Side-chain replacements in a minibinder against a bacterial DUF1330 protein

The target is a bacterial DUF1330 domain-containing protein.

Target sequence: MGRMTGSEVRMPGALFMSQETHRYEILIGMRVDDEDGYKRYRAGMTPILESMGGSFRYDMRVSELLKGEATDPFNRLFLMSFPDQATSERFFSDPGYQAVKRAHFVDSVRSYTEIARI

Starting binder sequence: NDFYWLPVLLIIVISPSPAEIRRRADETRARYEPRRRLFRLQVIIFRIEGPDGSTQYALVILVRRRVRRQNQ

The two are predicted to dock like this:
């Protein structure tokens, strides 16, 4: 259970967490068509992500959307966590990351949606 | 319009019990219902595969707060 606990008081994003340990988090739903290619993408990008203080907080295989709105069905759901927004922008613009993305992501992932940023 | 909806809380619950997922969703809706003019909830429920191939469920609730725009 990522930042969520059984208590709402601890987790109001603007009130409590933004003053001490605020991180920039992106929840992503994704449609992966080529699992092997996606594994190569993850193997290549994860060291770069971690070198910048980023991490995954959840990583789930989705078999079905039971409730909610989604423009495309997705089969993977995960949360990326960064120290701050500037770091996230640096990561996604990183030439090493971009090379891994060109090599493995483009042909493996049909679509993705940023469900939330917090 | 003079406002926007700012994400302020993300709740993720993972459980093998659909009943617990429903209970947690209902509980959260009830908590925010009296303040529905200030908060909006987006509720998403997935069936997911656990590490051993077992069926689990994920409840994702995104809470957004109404915020007035400045410098119009």
């Amino acid at each position: 259970m990522g930042r969520m606990t059984g208590s709402e008081v601890r987790m109001p994003g603007a009130l409590f967490m933004s003053q001490e340990t605020h991180r920039y988090e992106i929840l992503i739903g994704m449609r992966v068509d080529d699992e092997d290619g996606y594994k190569r993408y993850r193997a290549g990008m994860t060291p770069i992500l971690e070198s910048m203080g980023g991490s995954f907080r959840y990583d789930m295989r989705v078999s079905e959307l039971l409730k909610g709105e989604a423009t495309d069905p997705f089969n993977r759901l995960f949360l990326m966590s960064f120290p701050d927004q500037a770091t996230s922008e640096r990561f996604f613009s990183d030439p090493g990351y971009q090379a891994v993305k060109r090599a493995h992501f483009v042909d493996s992932v049909r679509s993705y949606t940023e469900i939330a940023r917090i | 319009n003079d406002f926007y909806w700012l994400p302020v809380l993300l709740i993720i619950v993972i459980s093998p019990s659909p009943a617990e997922i429903r209970r947690r969703a209902d509980e959260t809706r009830a908590r925010y219902e009296p303040r529905r003019r200030l908060f909006r909830l987006q509720v998403i429920i997935f069936r997911i595969e656990g590490p051993d191939g077992s069926t689990q469920y994920a409840l994702v609730i995104l809470v957004r707060r109404r915020v007035r725009r400045q410098n119009q």

All structures and binding effects described here are predicted by computation, and none has been measured.

The first design makes the replacement L9R in the binder's first strand, where Leu9 only grazes the target's Pro12 and Ile118. The result is a predicted gain, and L9R is carried forward. Arg9 lightly touches target Arg10 and Ile118, while the binder shifts and its Pro7 leaves target Ile118. These contacts do not explain the gain, though a polar residue may suit this peripheral position better than leucine.

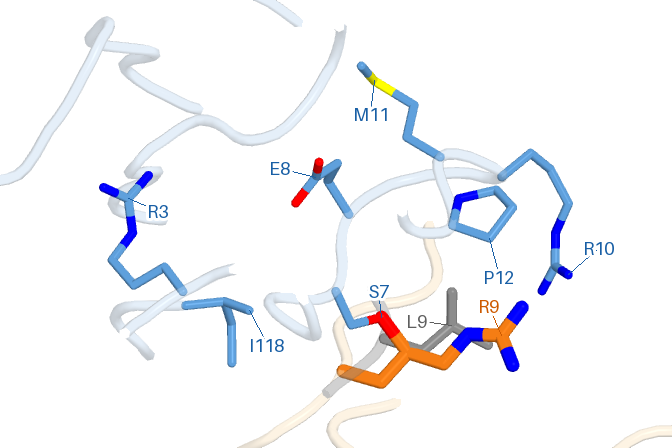
L9R, with the old side chain in gray, the new one in orange and target residues, including Arg10, Pro12 and Ile118, in blue. Only one of the repeated predictions is pictured each time, with dashes for its possible hydrogen bonds; the text goes by what most predictions agree on, which may be fewer bonds.

On the same strand, I14Y replaces an isoleucine that rests against the target's Tyr58 and Met60. This design is predicted to bind worse, so Ile14 stays. Tyr14 reaches the same partners, but the binder moves, suggesting that the ring is awkward to accommodate.

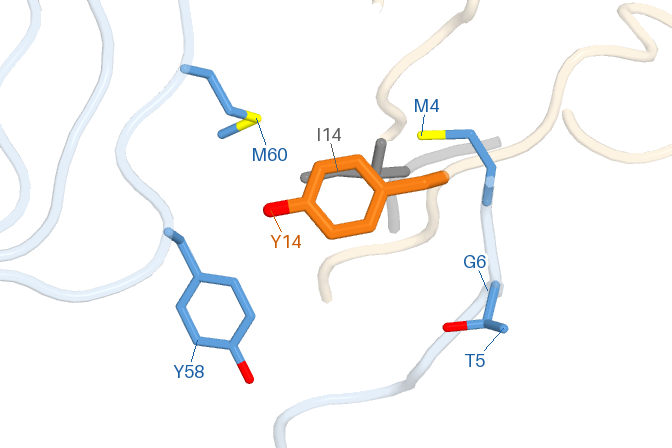
I14Y beside target Tyr58 and Met60.

Next, I14V shortens that isoleucine, and A58M lengthens a third-strand alanine that just brushes target Met60. Predicted binding is about unchanged, and neither is kept. Val14 has only faint contacts, whereas the binder's Met58 lies against target Tyr58 and Leu77, and its Val60 meets target Leu27. Packing gained in one place may offset packing lost in another.

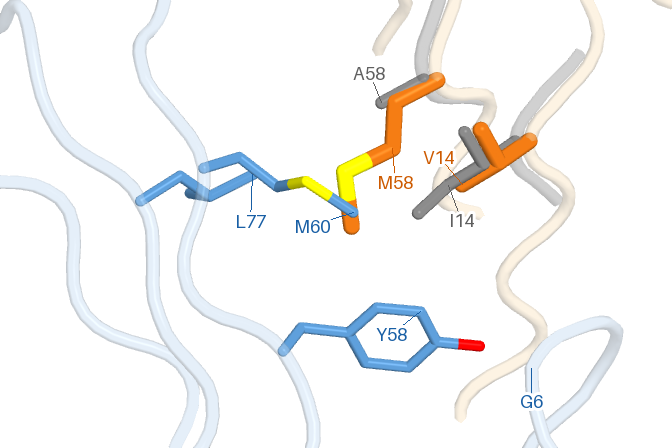
I14V and A58M with target Tyr58, Met60 and Leu77.

Another design combines R47P and Y57F. Arg47, in the binder's second strand, makes backbone hydrogen bonds with target Ser63 and Glu64, lies against Glu64 and Leu66, and forms a salt bridge with Glu64. The binder's Tyr57, in the third strand, also contacts target Leu66. The pair brings a large predicted loss and is dropped. No reliable bound arrangement emerges, so the new contacts are unknown.

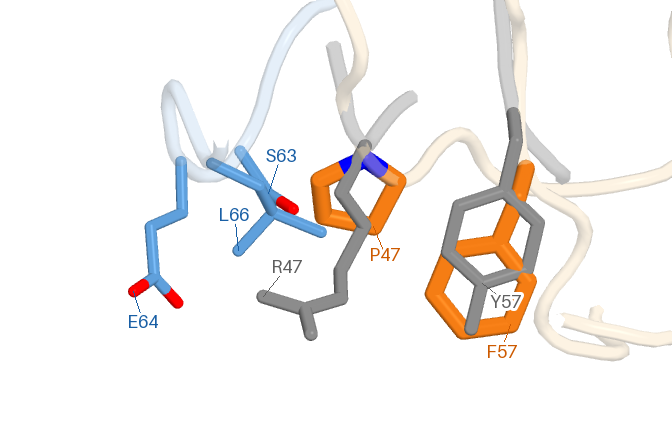
R47P and Y57F with target Ser63, Glu64 and Leu66.

R47P is then made alone, at the same pairing with target Ser63 and Glu64. It is strongly disfavored by the calculation, again without a dependable placement, and is discarded. Proline is therefore enough to cause such a loss. It lacks an amide hydrogen and restricts the backbone, which probably breaks the pairing between binder and target strands.

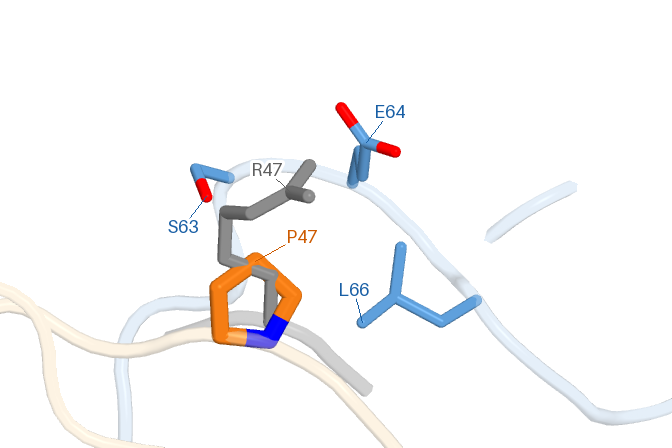
R47P with target Ser63, Glu64 and Leu66.

R9N exchanges the arginine that skims target Arg10 and Ile118. The calculation finds little difference, and Arg9 remains. Asn9 makes similarly light contact with target Glu8 and Ile118, so positive charge seems unnecessary here.

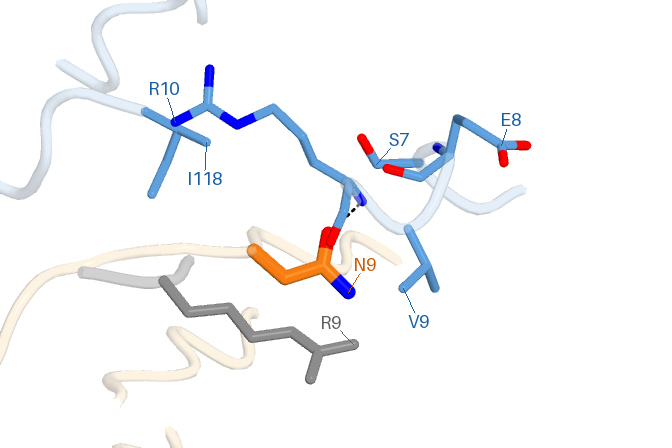
R9N near target Glu8, Arg10 and Ile118.

R22W and I44F come together. Arg22, in the binder's helix, has no lasting target contact, and Ile44, in its second strand, only brushes target Leu65, Lys67, Gly68 and Ile115. The pair is predicted to boost binding and joins L9R in the best design so far. Trp22 now leans on target Lys67, Phe44 settles against target Gly68 and Ile115, and the binder's Pro7 regains target Ile118. The rings plausibly fill loosely occupied space, although their contributions cannot be separated.

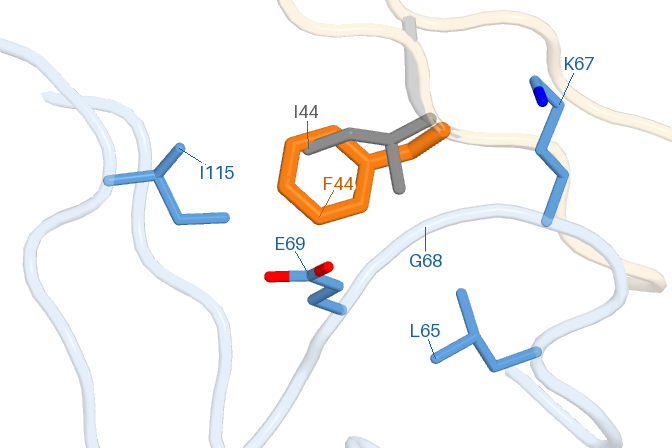
I44F among target Leu65, Lys67, Gly68 and Ile115.

R9K alters an arginine now grazing only target Ile118, while I48V trims a second-strand isoleucine seated on target Met60, Arg61 and Val62. Predicted binding holds level, and neither is adopted. Lys9 keeps the light contact and Val48 loses target Arg61. The binder shifts and brings its Ala58 against target Met60, perhaps compensating.

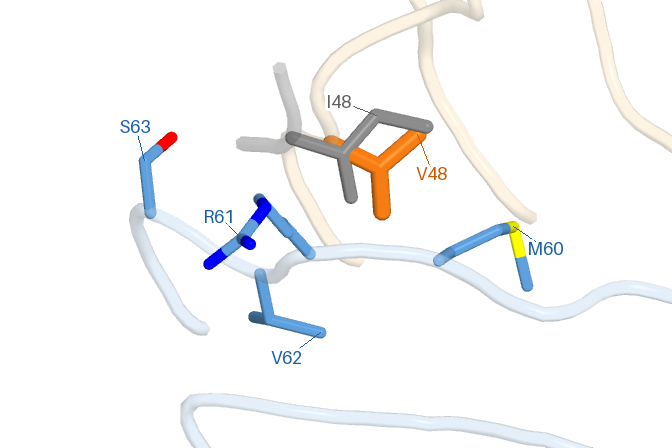
I48V with target Met60, Arg61 and Val62.

R47N replaces the arginine that pairs with the target strand and forms a salt bridge with its Glu64. This is predicted to diminish binding, so Arg47 is retained. Asn47 preserves the backbone bonds and the contact with target Leu66, but offers Glu64 a hydrogen bond in place of the salt bridge and packing. Arginine's charge and length thus appear to matter as well as its backbone.

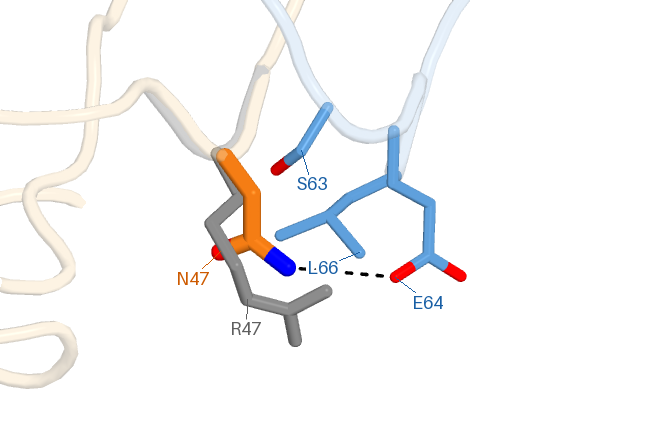
R47N beside target Ser63, Glu64 and Leu66.

V43D puts an acid in the second strand, where Val43 touches target Lys67. There is no clear predicted change, and Val43 stays. Asp43 maintains the contact and adds a salt bridge to that lysine. The cost of stripping water from the charges, or aspartate's poor fit to strands, may cancel the attraction.

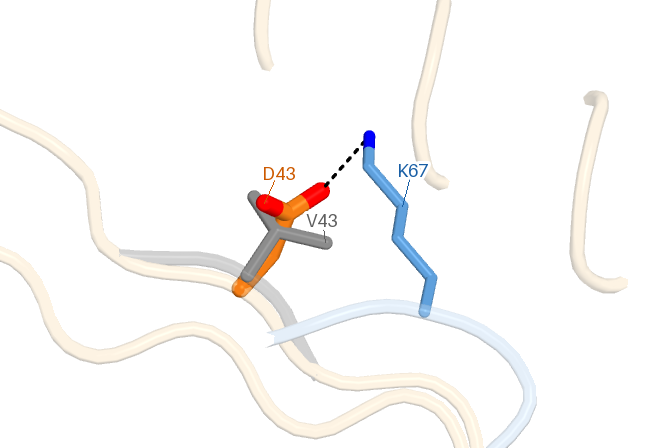
V43D beside target Lys67, with the old binder laid onto the new pose.

The next design pairs R29E with F46V. The binder's helical Arg29 sits near the like charge of target Lys67, and its second-strand Phe46 contacts target Val62, Leu65, Phe74 and Leu77. The calculation favors this design, which becomes the best so far. Glu29 forms a salt bridge with Lys67, and Val46 keeps all the old partners except Leu77. Elsewhere, binder Phe44 gains target Leu65 and Phe74, and binder Arg64 hydrogen-bonds to the backbone of target Ile115, while binder Pro7 and Ile14 lose target Ile118 and Met60, respectively. Turning repulsion into attraction is a plausible cause, as is extra room for Phe44, but neither replacement is tested alone.

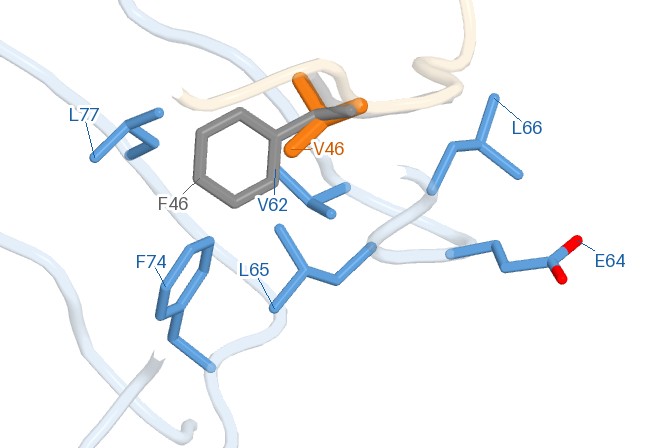
F46V among target Val62, Leu65, Phe74 and Leu77.

L10Y enlarges a first-strand leucine lying against target Leu79 and Ile118. The design is predicted to bind about equally well and is not kept. Tyr10 adds packing with target Glu25 and Leu27, and hydrogen bonds to their backbones and that of Ala116. Other packing also appears, but binder Glu29 loses its salt bridge and binder Leu62 leaves target Ile118, so the changes may balance.

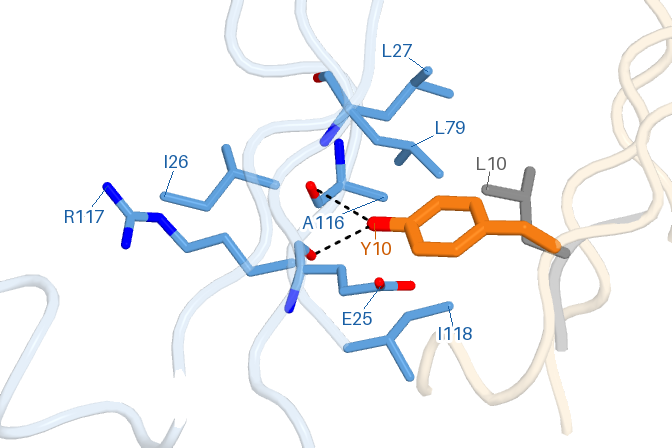
L10Y with target Glu25, Leu27, Leu79, Ala116 and Ile118.

R24A removes a helical arginine with no persistent target contact, and I48V again shortens the isoleucine on target Met60, Arg61 and Val62. The predicted effect is neutral, and both are left behind. Ala24 stays clear of the target and Val48 retains only target Met60, suggesting that some of this packing is dispensable.

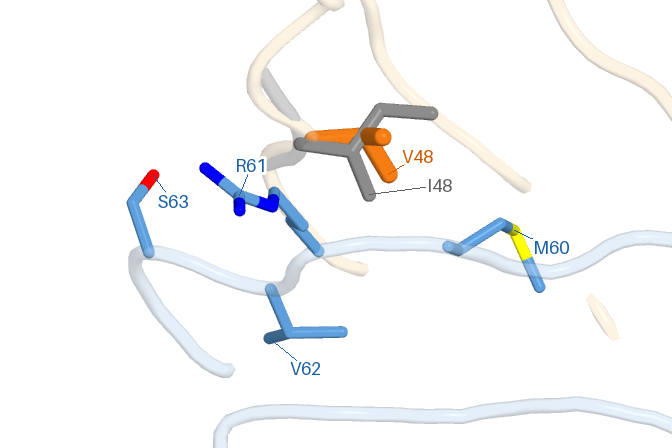
I48V near target Met60, Arg61 and Val62.

E29V and V46Y replace the glutamate paired with target Lys67 and the valine on target Val62, Leu65 and Phe74. A large predicted loss follows, and the pair is rejected. Val29 has no stable contact, while Tyr46 additionally reaches target Leu77. The binder shifts and picks up other contacts, but its Phe44 loses target Leu65 and its Arg64 loses target Ile115. Both the missing salt bridge and a bulky, hydroxyl-bearing ring in a nonpolar patch may contribute.

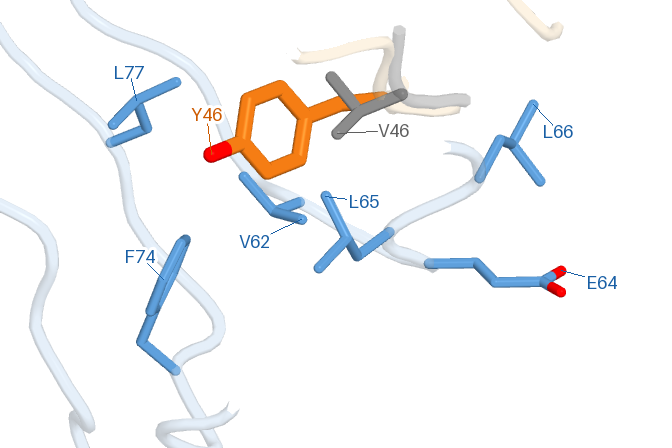
V46Y among target Val62, Leu65, Phe74 and Leu77, with the old binder laid onto the new pose.

R47L and Y57I change two binder residues that rest on target Leu66, with Arg47 also bonding to target Ser63 and Glu64. This design is predicted to bind far worse and is set aside. The binder cannot be placed with confidence, so no new contacts explain the result. Losing arginine probably contributes, given R47N, but the share of Y57I is unknown.

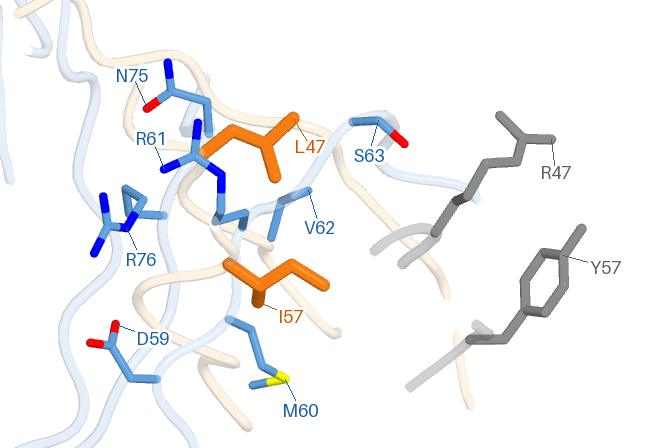
R47L and Y57I laid onto the earlier design's pose, with target residues including Met60, Arg61, Val62 and Ser63.

E29G replaces the glutamate bridging to target Lys67, and I45T replaces a second-strand isoleucine that meets target Leu66 and Lys67 through both packing and backbone bonds. The calculation disfavors the pair, and neither is kept. Thr45 retains only the backbone bonds, Gly29 makes no lasting contact, and the shifted binder loses the contacts of its Trp22 and Arg64. A looser hold around target Lys67 is a likely cause.

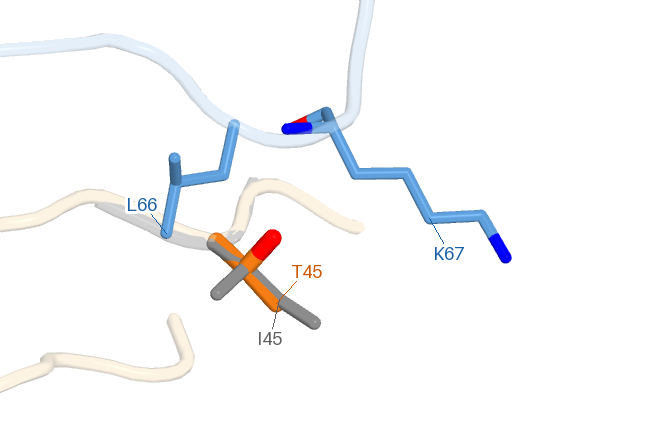
I45T beside target Leu66 and Lys67.

The best design overall carries L9R, R22W, R29E, I44F and F46V. It is predicted to bind far better than the start, with a confidently modelled interface.

Its sequence: NDFYWLPVRLIIVISPSPAEIWRRADETEARYEPRRRLFRLQVFIVRIEGPDGSTQYALVILVRRRVRRQNQ

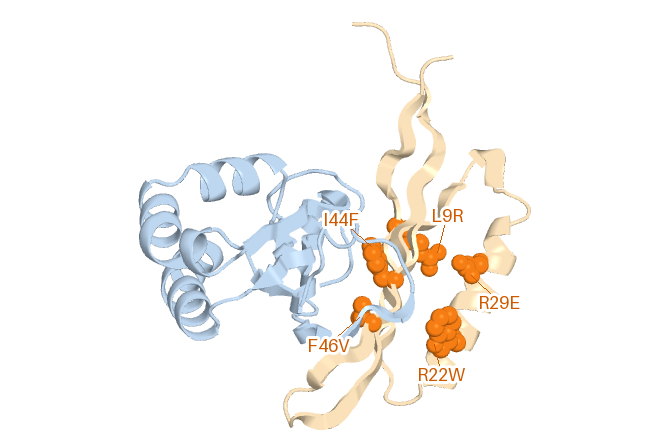
The final complex, with the target in pale blue, the binder in pale orange and side chains that differ from the start as orange spheres.

The predictions favor a binder whose second strand pairs, through the backbones of Ile45, Arg47 and Glu49, with the target strand from Arg61 to Lys67. Arginine is the preferred residue tried at binder position 47, opposite target Glu64. Around target Lys67, they favor an acid at binder position 29, tryptophan at 22 and isoleucine at 45. Against the nonpolar patch around target Leu65 and Phe74, they favor phenylalanine at binder position 44 with valine at 46. The preferences at these five positions all come from paired replacements.

Aliphatic side chains at binder positions 10, 12, 14, 48 and 62, together with Tyr57, supply the surrounding packing, and position 9 accepts several polar residues. The predictions argue against proline or asparagine at 47, tyrosine at 14, leucine at 47 with isoleucine at 57, and removing the acid at 29 alongside tyrosine at 46 or threonine at 45. Extra polar bonds, as with aspartate at 43 or tyrosine at 10, need not bring a predicted gain.